The target is a glutaredoxin-dependent peroxiredoxin from green plants (Viridiplantae).

Target sequence: MGLLLGSTRTISFSKSRSTPSLPERKSYSSAFGAFTPTCSMQHVPGFIASAEELKSKGVDEILVISVNDPFVMKAWAKTYPENKHVKFLADGSASYTKDLGLELDLNEKGLGLRSRRYAILVEDLTVKAANIEEAGAFTVSSADEILKVL

Starting binder sequence: EDVREVSIEETIEIFYEDGEGVTVTVRATARRERNSDGGYDITITYEVESDDENYSDEDERTARAMATTQLLFALFQ

Modelled complex:
């Protein structure tokens, strides 16, 4: 279990065939859109503020991914000069987001294709948590919610 | 019996604390095979490259983390 998309089964992994033994990987995504109010004022700042605690509990990578071009993401990242650990990735063509099944069509609102808000924790090859928001809510996808399952 | 394989190729921009970006291309293939225990064995291979002068091992790790998440969701959709 663990994935948002309905009858998802929890599946045990035996081994990665990646190059030499890499440390456990954990990733998070913040979505909806760069510079949008909740993402910019609550969601992302919460992960930045909790980043050292997350890393102390074994999180190796903290990623914010948004369906925005790289120029927007660069400008957005600069608005957080205190950030030491959170990496911003541009998913401007939404290929990553579509493969997650989390795209959100906001064309009628003038925002284009975007992503649902979420926080996902992956350990090795297992999705440990997929806290995905409905609409524009911010109820389950905070850094605090991720800390509860570590 | 269920064997599924998914490949991705992504060129991504990774932005760090100063807003400086590193461009990275990751190609990855994930294979899912049902095992005798009723679960699945998953194997992922990665090729990560960059012409960016600032490219580092940290960028490779980030690209792999993103690709792994993308592939896990794609394998089970």
């Amino acid at each position: 279990m663990g994935l948002l998309l309905g009858s998802t089964r929890t599946i045990s992994f035996s081994k990665s065939r990646s190059t030499p033994s890499l440390p456990e990987r954990k990733s998070y995504s913040s979505a909806f859109g760069a510079f949008t109010p909740t993402c910019s004022m609550q969601h992302v700042p919460g992960f930045i503020a909790s980043a050292e605690e997350l890393k102390s509990k074994g999180v190796d990578e903290i990623l914010v991914i948004s369906v925005n071009d790289p120029f927007v993401m660069k400008a957005w990242a600069k608005t957080y000069p205190e950030n030491k650990h959170v990496k911003f990735l541009a998913d401007g063509s939404a290929s990553y987001t579509k493969d997650l099944g989390l795209e959100l069509d906001l064309n009628e609102k003038g925002l284009g294709l975007r992503s649902r808000r979420y926080a996902i924790l992956v350990e090795d090859l297992t999705v440990k948590a997929a806290n995905i928001e409905e609409a524009g809510a911010f109820t389950v996808s905070s850094a605090d919610e991720i800390l509860k399952v570590l | 019996e269920d064997v599924r394989e998914v490949s991705i190729e992504e060129t991504i921009e990774i932005f760090y604390e100063d807003g400086e970006g590193v461009t990275v291309t990751v190609r990855a293939t994930a294979r899912r095979e049902r095992n005798s225990d009723g679960g699945y064995d998953i194997t992922i291979t990665y090729e990560v490259e960059s012409d960016d002068e600032n490219y580092s091992d940290e960028d490779e790790r980030t690209a792999r983390a993103m690709a792994t998440t993308q592939l896990l969701f794609a394998l089970f959709q």

All structures and binding effects described here are computed predictions, not experimental measurements.

## Variant 1: position 45

What does T45S do in the binder's third strand, where Thr45 has no steady target contact?

The modelled interaction gets stronger, and Ser45 is carried forward. The pose shifts, but serine makes no steady contact either, leaving the gain unexplained.

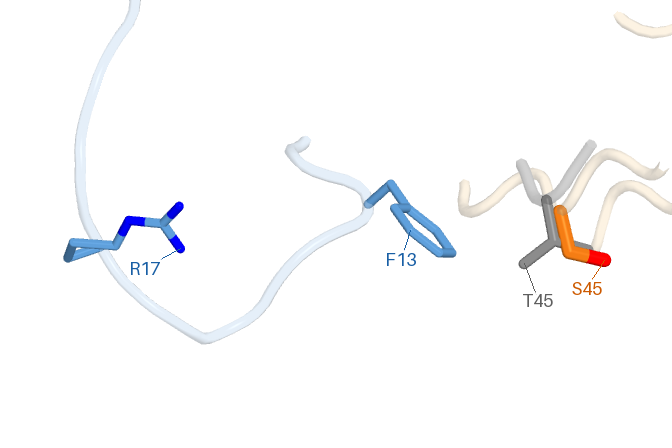
T45S with target Phe13 and Arg17, showing the old side chain in gray, the new one in orange and target residues in blue. Only one of the repeated predictions is pictured each time, with dashes for its possible hydrogen bonds; the text goes by what most predictions agree on, which may be fewer bonds.

## Variant 2: position 69

In the binder's helix, Thr69 packs against and hydrogen-bonds to target Tyr28. How does T69I fare?

It is a far poorer predicted binder. The pose shifts, Ile69 meets target Tyr96 and Val122, and binder Phe73 leaves target Val127. Replacing a hydroxyl with a bulkier hydrocarbon group may unsettle the helix's seating.

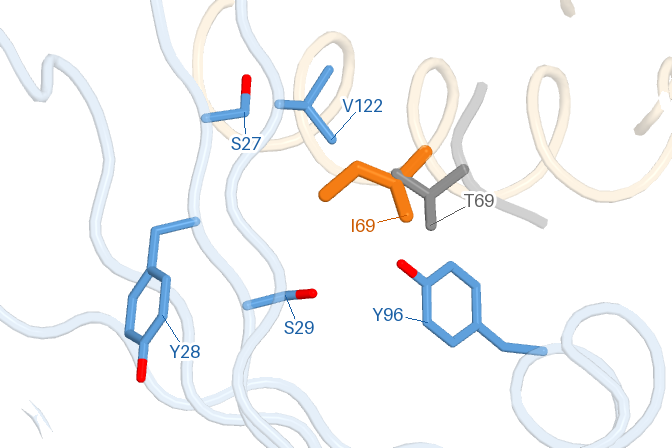
T69I with target Tyr28, Tyr96 and Val122.

## Variant 3: position 41

Binder Asp41, in the third strand, has no steady target partner. What follows from D41F?

A large predicted loss follows. The ring finds no partner either, and binder Phe73 loses target Val127 as the pose shifts, so the effect may be indirect.

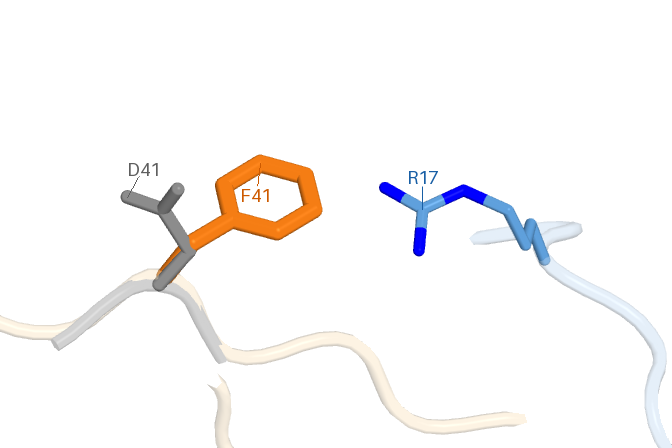
D41F with target Arg17, the old binder overlaid on the new pose.

## Variant 4: position 62

Thr62 of the binder's helix hydrogen-bonds to target Glu61 and Lys87 and rests against Leu63 and Lys87. What happens with T62K?

The modelled interface deteriorates sharply. The binder adopts a different pose, with Lys62 against target Ile11. A long side chain probably cannot reproduce threonine's close-range hydrogen bonds.

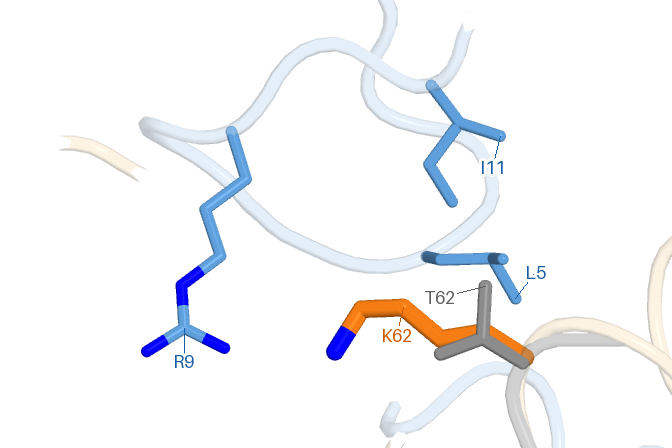
T62K with target Leu5, Arg9 and Ile11, the old binder overlaid on the new pose.

## Variant 5: positions 17 and 65

Binder loop residue Glu17 touches target Asn83, while helical Ala65 touches target Lys26 and makes a backbone hydrogen bond to Tyr28. What does E17P/A65F bring?

It brings a predicted gain, and both substitutions stay. In a shifted pose, Pro17 lies along target Asn83, Lys84 and His85, and Phe65 meets target Leu63 and Val122, though binder Thr62 stops packing against target Lys87. A stiffer loop or added hydrophobic contact could be responsible.

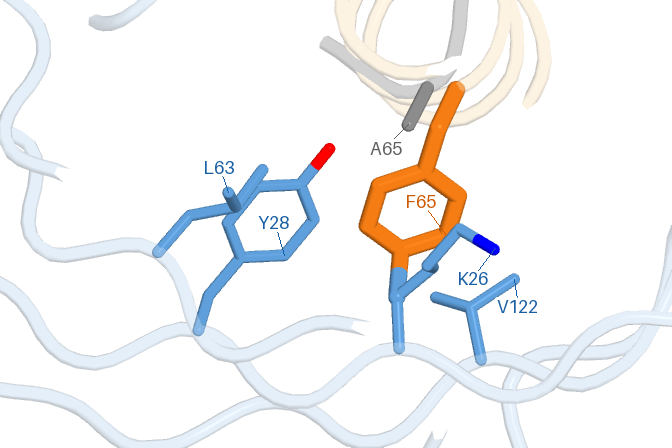
A65F with target Lys26, Tyr28, Leu63 and Val122.

## Variant 6: positions 19, 20, 35 and 74

In the binder's second strand, Gly19 grazes target Lys74, while Glu20 and Asn35 lack steady contacts. Helical Ala74 brushes target Asp99. How does G19L/E20I/N35D/A74K compare?

The modelled interface improves, making this the best design so far. Leu19 rests on target Ala77 and Lys78, and binder Lys74 forms a salt bridge with target Asp99. Ile20 and Asp35 find no partners, and binder Phe73 loses target Val127. The added packing and charge pairing plausibly help, but neither is tested alone.

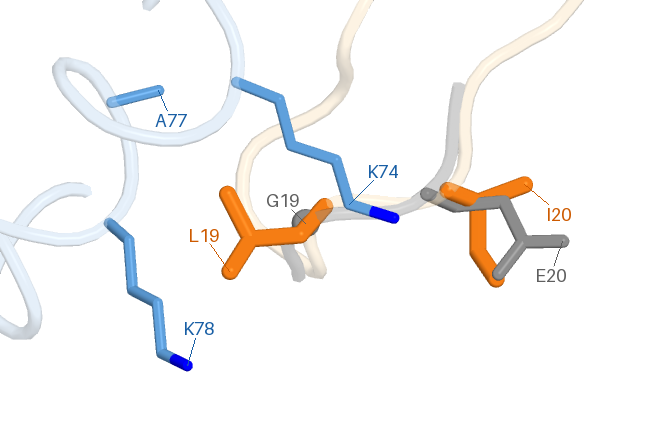
G19L and E20I with target Lys74, Ala77 and Lys78.

## Variant 7: position 73

Phe73 of the binder's helix sits against target Leu100 and Ile120. What is the effect of F73L?

The modelled interaction gets weaker. Leu73 keeps only Leu100, and the shifted pose costs binder Gln70 and Gln77 contacts with target Asp99, despite new packing along the first strand. Leucine seems too short to span this hydrophobic patch.

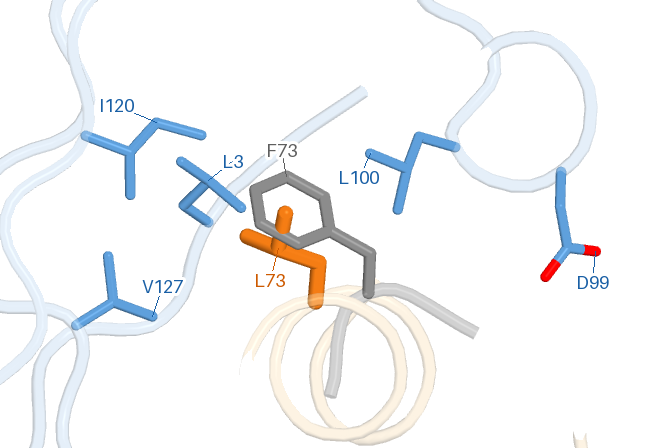
F73L with target Asp99, Leu100 and Ile120.

## Variant 8: positions 14, 19, 58 and 73

Binder Ile14 touches target Lys87 and Leu89, and binder Glu58 forms a salt bridge with that lysine. Leu19 covers target Ala77 and Lys78, and Phe73 covers target Leu100 and Ile120. What comes of I14V/L19N/E58H/F73L?

The set is computed to be highly unfavorable. No reliable pose emerges, perhaps because hydrophobic bulk and a negative charge are removed together.

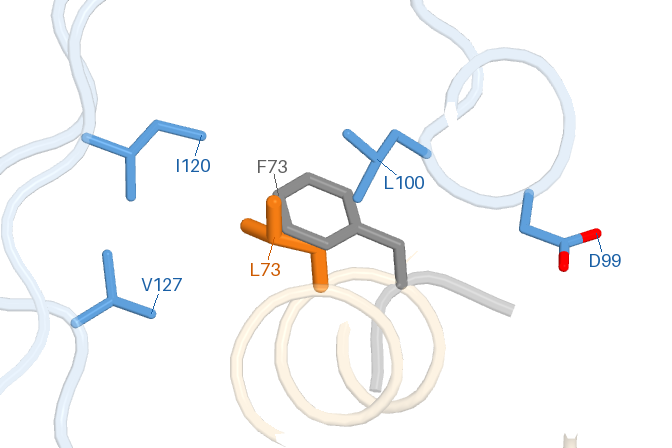
F73L with target Leu100, Ile120 and Val127.

## Variant 9: positions 70, 73, 74 and 77

Toward the binder's C-terminus, Gln70 hydrogen-bonds to target Asp99, Lys74 pairs with its charge, and Gln77 bonds to its backbone. Phe73 contacts target Leu100 and Ile120. How does Q70E/F73A/K74R/Q77M fare?

It is a poorer predicted binder. The pose shifts and Arg74 preserves the salt bridge, but Glu70 puts negative charge beside Asp99, Ala73 loses Ile120, and Met77 moves to target Met1. Repulsion and lost packing may outweigh new hydrogen bonds to target Ala90 and Tyr96.

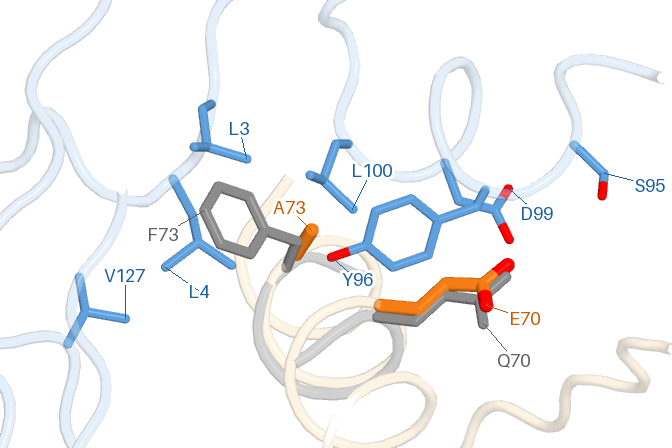
Q70E and F73A with target Tyr96, Asp99 and Leu100.

## Variant 10: positions 65, 69, 70 and 74

In the best design so far, Phe65 lies against target Lys26 and Glu61, Thr69 skims target Tyr96 and Val122, and Gln70 and Lys74 engage target Asp99. What does F65A/T69I/Q70N/K74A do?

The modelled interaction gets much weaker. In the shifted pose, Ile69 reaches target Ile120 and Val122, but Ala65 makes only glancing contact. Asn70 lacks the hydrogen bond to Asp99, Ala74 lacks the salt bridge, and binder Gln77 lets go too. Losing these polar links probably contributes.

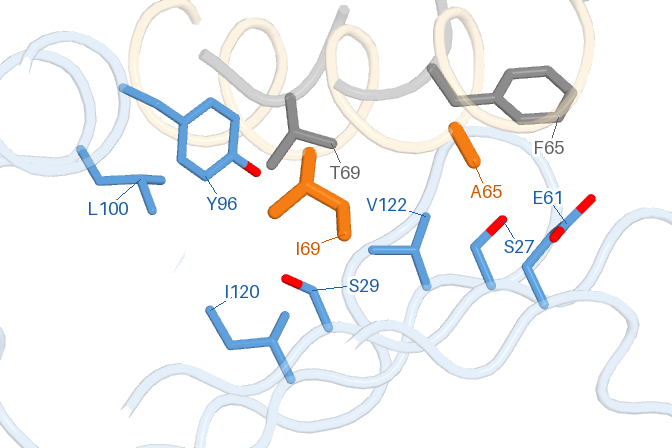
T69I and F65A with target Glu61, Ile120 and Val122.

## Variant 11: positions 19, 35, 69 and 74

Binder Leu19 rests on target Ala77 and Lys78, and Asp35 has no steady partner. Thr69 skims target Tyr96 and Val122, and Lys74 pairs with target Asp99. What follows from L19G/D35N/T69I/K74A?

The predicted loss is large. Gly19 only grazes target Lys74, Asn35 and Ala74 have no partners, and Ile69 touches target Tyr28 and Val122. Undoing much of variant 6 may matter, but T69I was already costly alone.

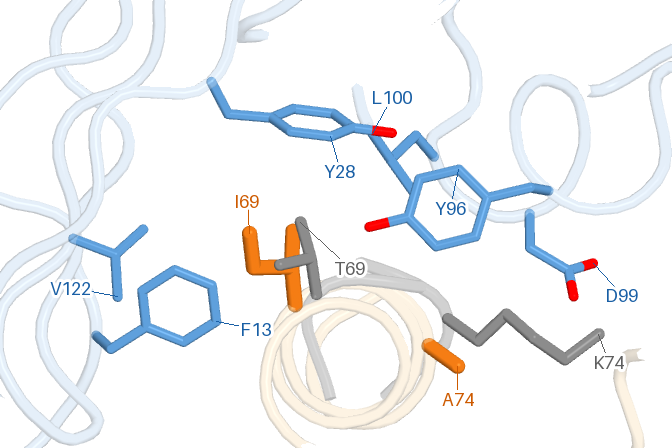
T69I and K74A with target Tyr28, Asp99 and Val122.

## Variant 12: position 14

Ile14, in the binder's first strand, packs against target Lys87 and Leu89. How does the isomer swap I14L compare?

It is computed to be strongly unfavorable. The pose shifts and Leu14 keeps only Leu89, although binder Glu13 gains a backbone bond to target Ala90. Isoleucine's particular shape probably fits this strand pairing better.

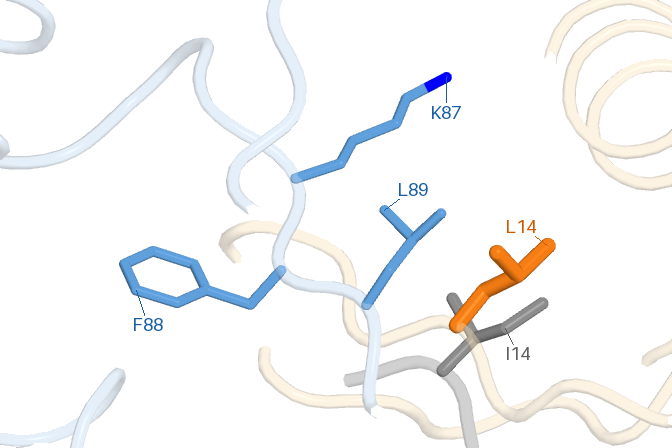
I14L with target Lys87, Phe88 and Leu89.

## Variant 13: position 15

Binder Phe15 nestles among target Pro70, Met73, Lys74 and Phe88, with a backbone hydrogen bond to Phe88. What happens with F15D?

The modelled interface deteriorates. Asp15 keeps the backbone bond and touches Lys74 and Phe88, but loses Pro70 and Met73. A new salt bridge from binder Glu13 to target Lys74 apparently cannot replace the ring's packing.

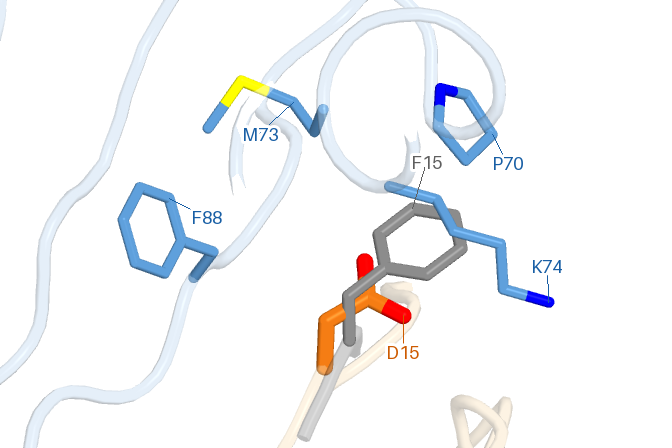
F15D with target Pro70, Met73, Lys74 and Phe88.

## Variant 14: position 70

Binder Gln70 lies against target Tyr96 and Asp99, hydrogen-bonding to the latter. What does Q70M do?

It causes a large predicted loss. Met70 touches both residues but lacks the hydrogen bond, suggesting that the amide matters beyond filling space.

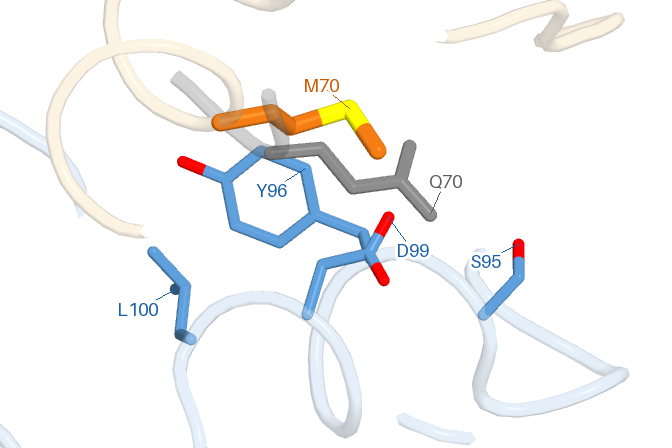
Q70M with target Tyr96 and Asp99.

## Variant 15: positions 15, 16, 69 and 70

Binder Phe15 occupies the patch around target Met73, and Tyr16 leans on target Lys87. Thr69 skims target Tyr96 and Val122, while Gln70 bonds to target Asp99. How does F15E/Y16E/T69D/Q70V fare?

It is a much poorer predicted binder, with no dependable pose. Trading aromatic rings for charges while removing the amide probably disrupts both strand and helix contacts.

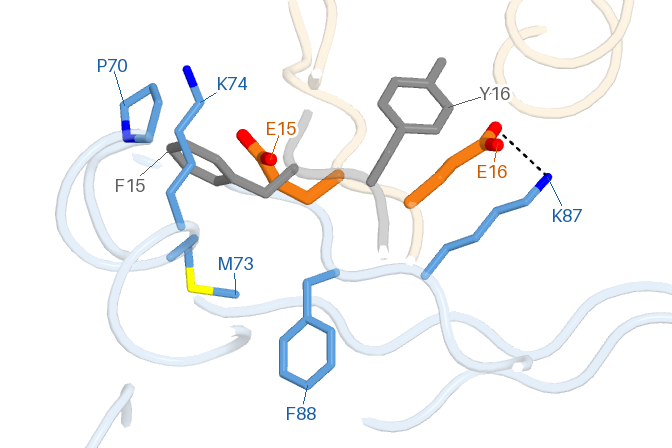
F15E and Y16E with target Met73, Lys87 and Phe88.

## Variant 16: positions 62 and 74

Binder Thr62 hydrogen-bonds to target Glu61 and Lys87, and binder Lys74 pairs with target Asp99. What results from T62Q/K74Y?

The modelled interaction weakens greatly, and the binder's placement becomes uncertain. Glutamine may be too long, like lysine in variant 4, and tyrosine cannot supply a positive charge.

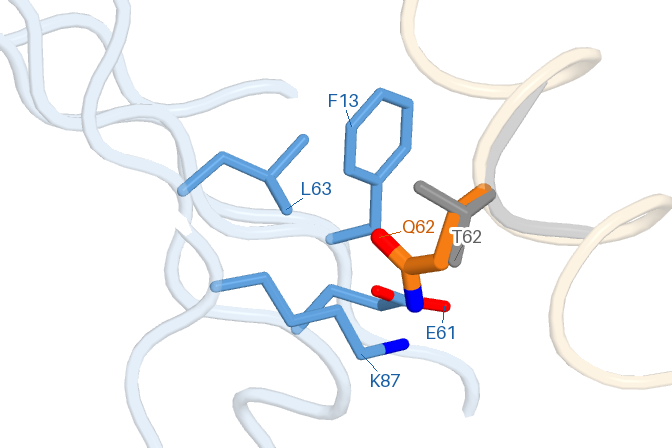
T62Q with target Glu61, Leu63 and Lys87, the variant overlaid on the earlier design's pose.

## Variant 17: positions 14 and 16

Binder Ile14 and Tyr16 both touch target Lys87, and Ile14 also meets target Leu89. What does I14L/Y16W bring?

The modelled interface deteriorates markedly. Trp16 keeps Lys87, while Leu14 again loses it. I14L alone could account for the result, so tryptophan's effect is unclear.

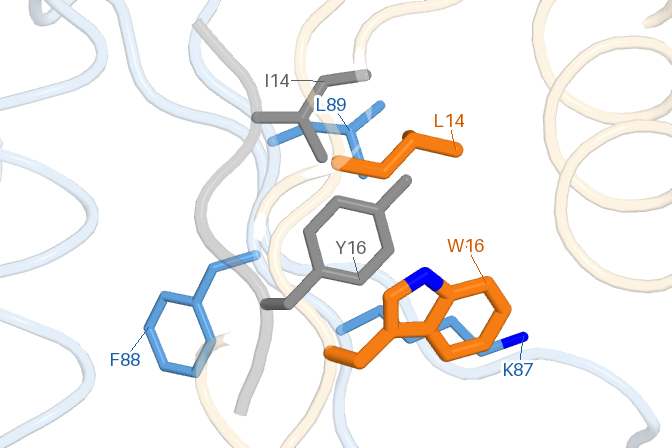
I14L and Y16W with target Lys87, Phe88 and Leu89.

## Variant 18: positions 19 and 73

Binder Leu19 contacts target Ala77 and Lys78, and Phe73 contacts target Leu100 and Ile120. How does L19K/F73M compare?

The pair is computed to be very unfavorable. Lys19 has no steady contact, possibly because nearby target lysines repel it, and Met73 keeps Leu100 but trades Ile120 for target Leu3. Either change could contribute.

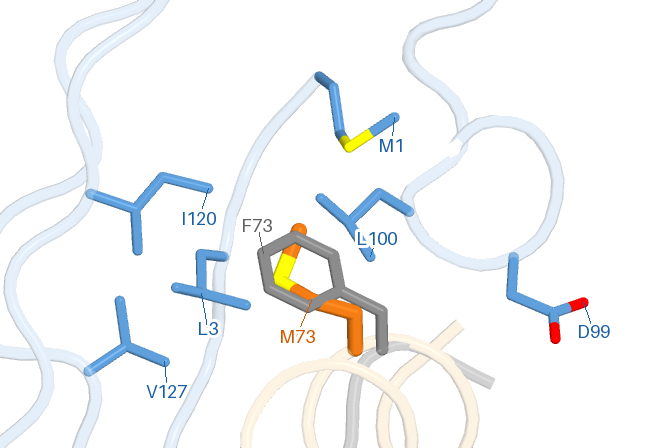
F73M with target Leu3, Leu100 and Ile120.

## Variant 19: position 8

Ile8, in the binder's first strand, just brushes target Asp99. What is the effect of I8F?

The result is a predicted loss. The pose shifts and Phe8 makes no steady contact, leaving the cause unclear.

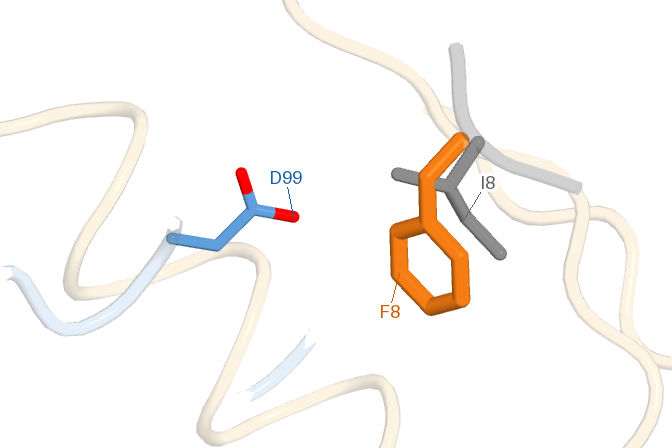
I8F with target Asp99.

## What the predictions favor

The best design overall is variant 6, carrying E17P/G19L/E20I/N35D/T45S/A65F/A74K. It is a far better predicted binder than the start, with a confidently modelled interface.

Final binder sequence: EDVREVSIEETIEIFYPDLIGVTVTVRATARRERDSDGGYDITISYEVESDDENYSDEDERTARFMATTQLLFKLFQ

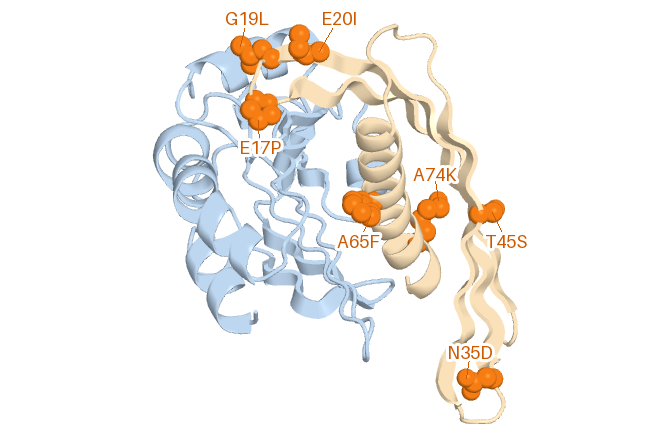
The final complex, with the target pale blue, the binder pale orange and side chains that differ from the start as orange spheres.

Along the binder's first strand, the predictions favor isoleucine at 14 against target Lys87 and Leu89, and an aromatic ring at 15 among target Pro70, Met73, Lys74 and Phe88. In the helix, they favor a short hydroxyl side chain at 62 for target Glu61 and Lys87, threonine at 69, a hydrogen-bonding glutamine at 70 for target Asp99, and phenylalanine at 73 across target Leu100 and Ile120.

Proline at 17, leucine at 19, phenylalanine at 65 and a positive charge at 74 facing target Asp99 are supported only in combinations. Serine at 45 gives a predicted gain without steady target contact.

The predictions argue against long side chains at 62, isoleucine at 69, leucine at 14, acids at 15, losing the hydrogen bond at 70, smaller side chains at 73, and phenylalanine at 8 or 41, where it finds no partner.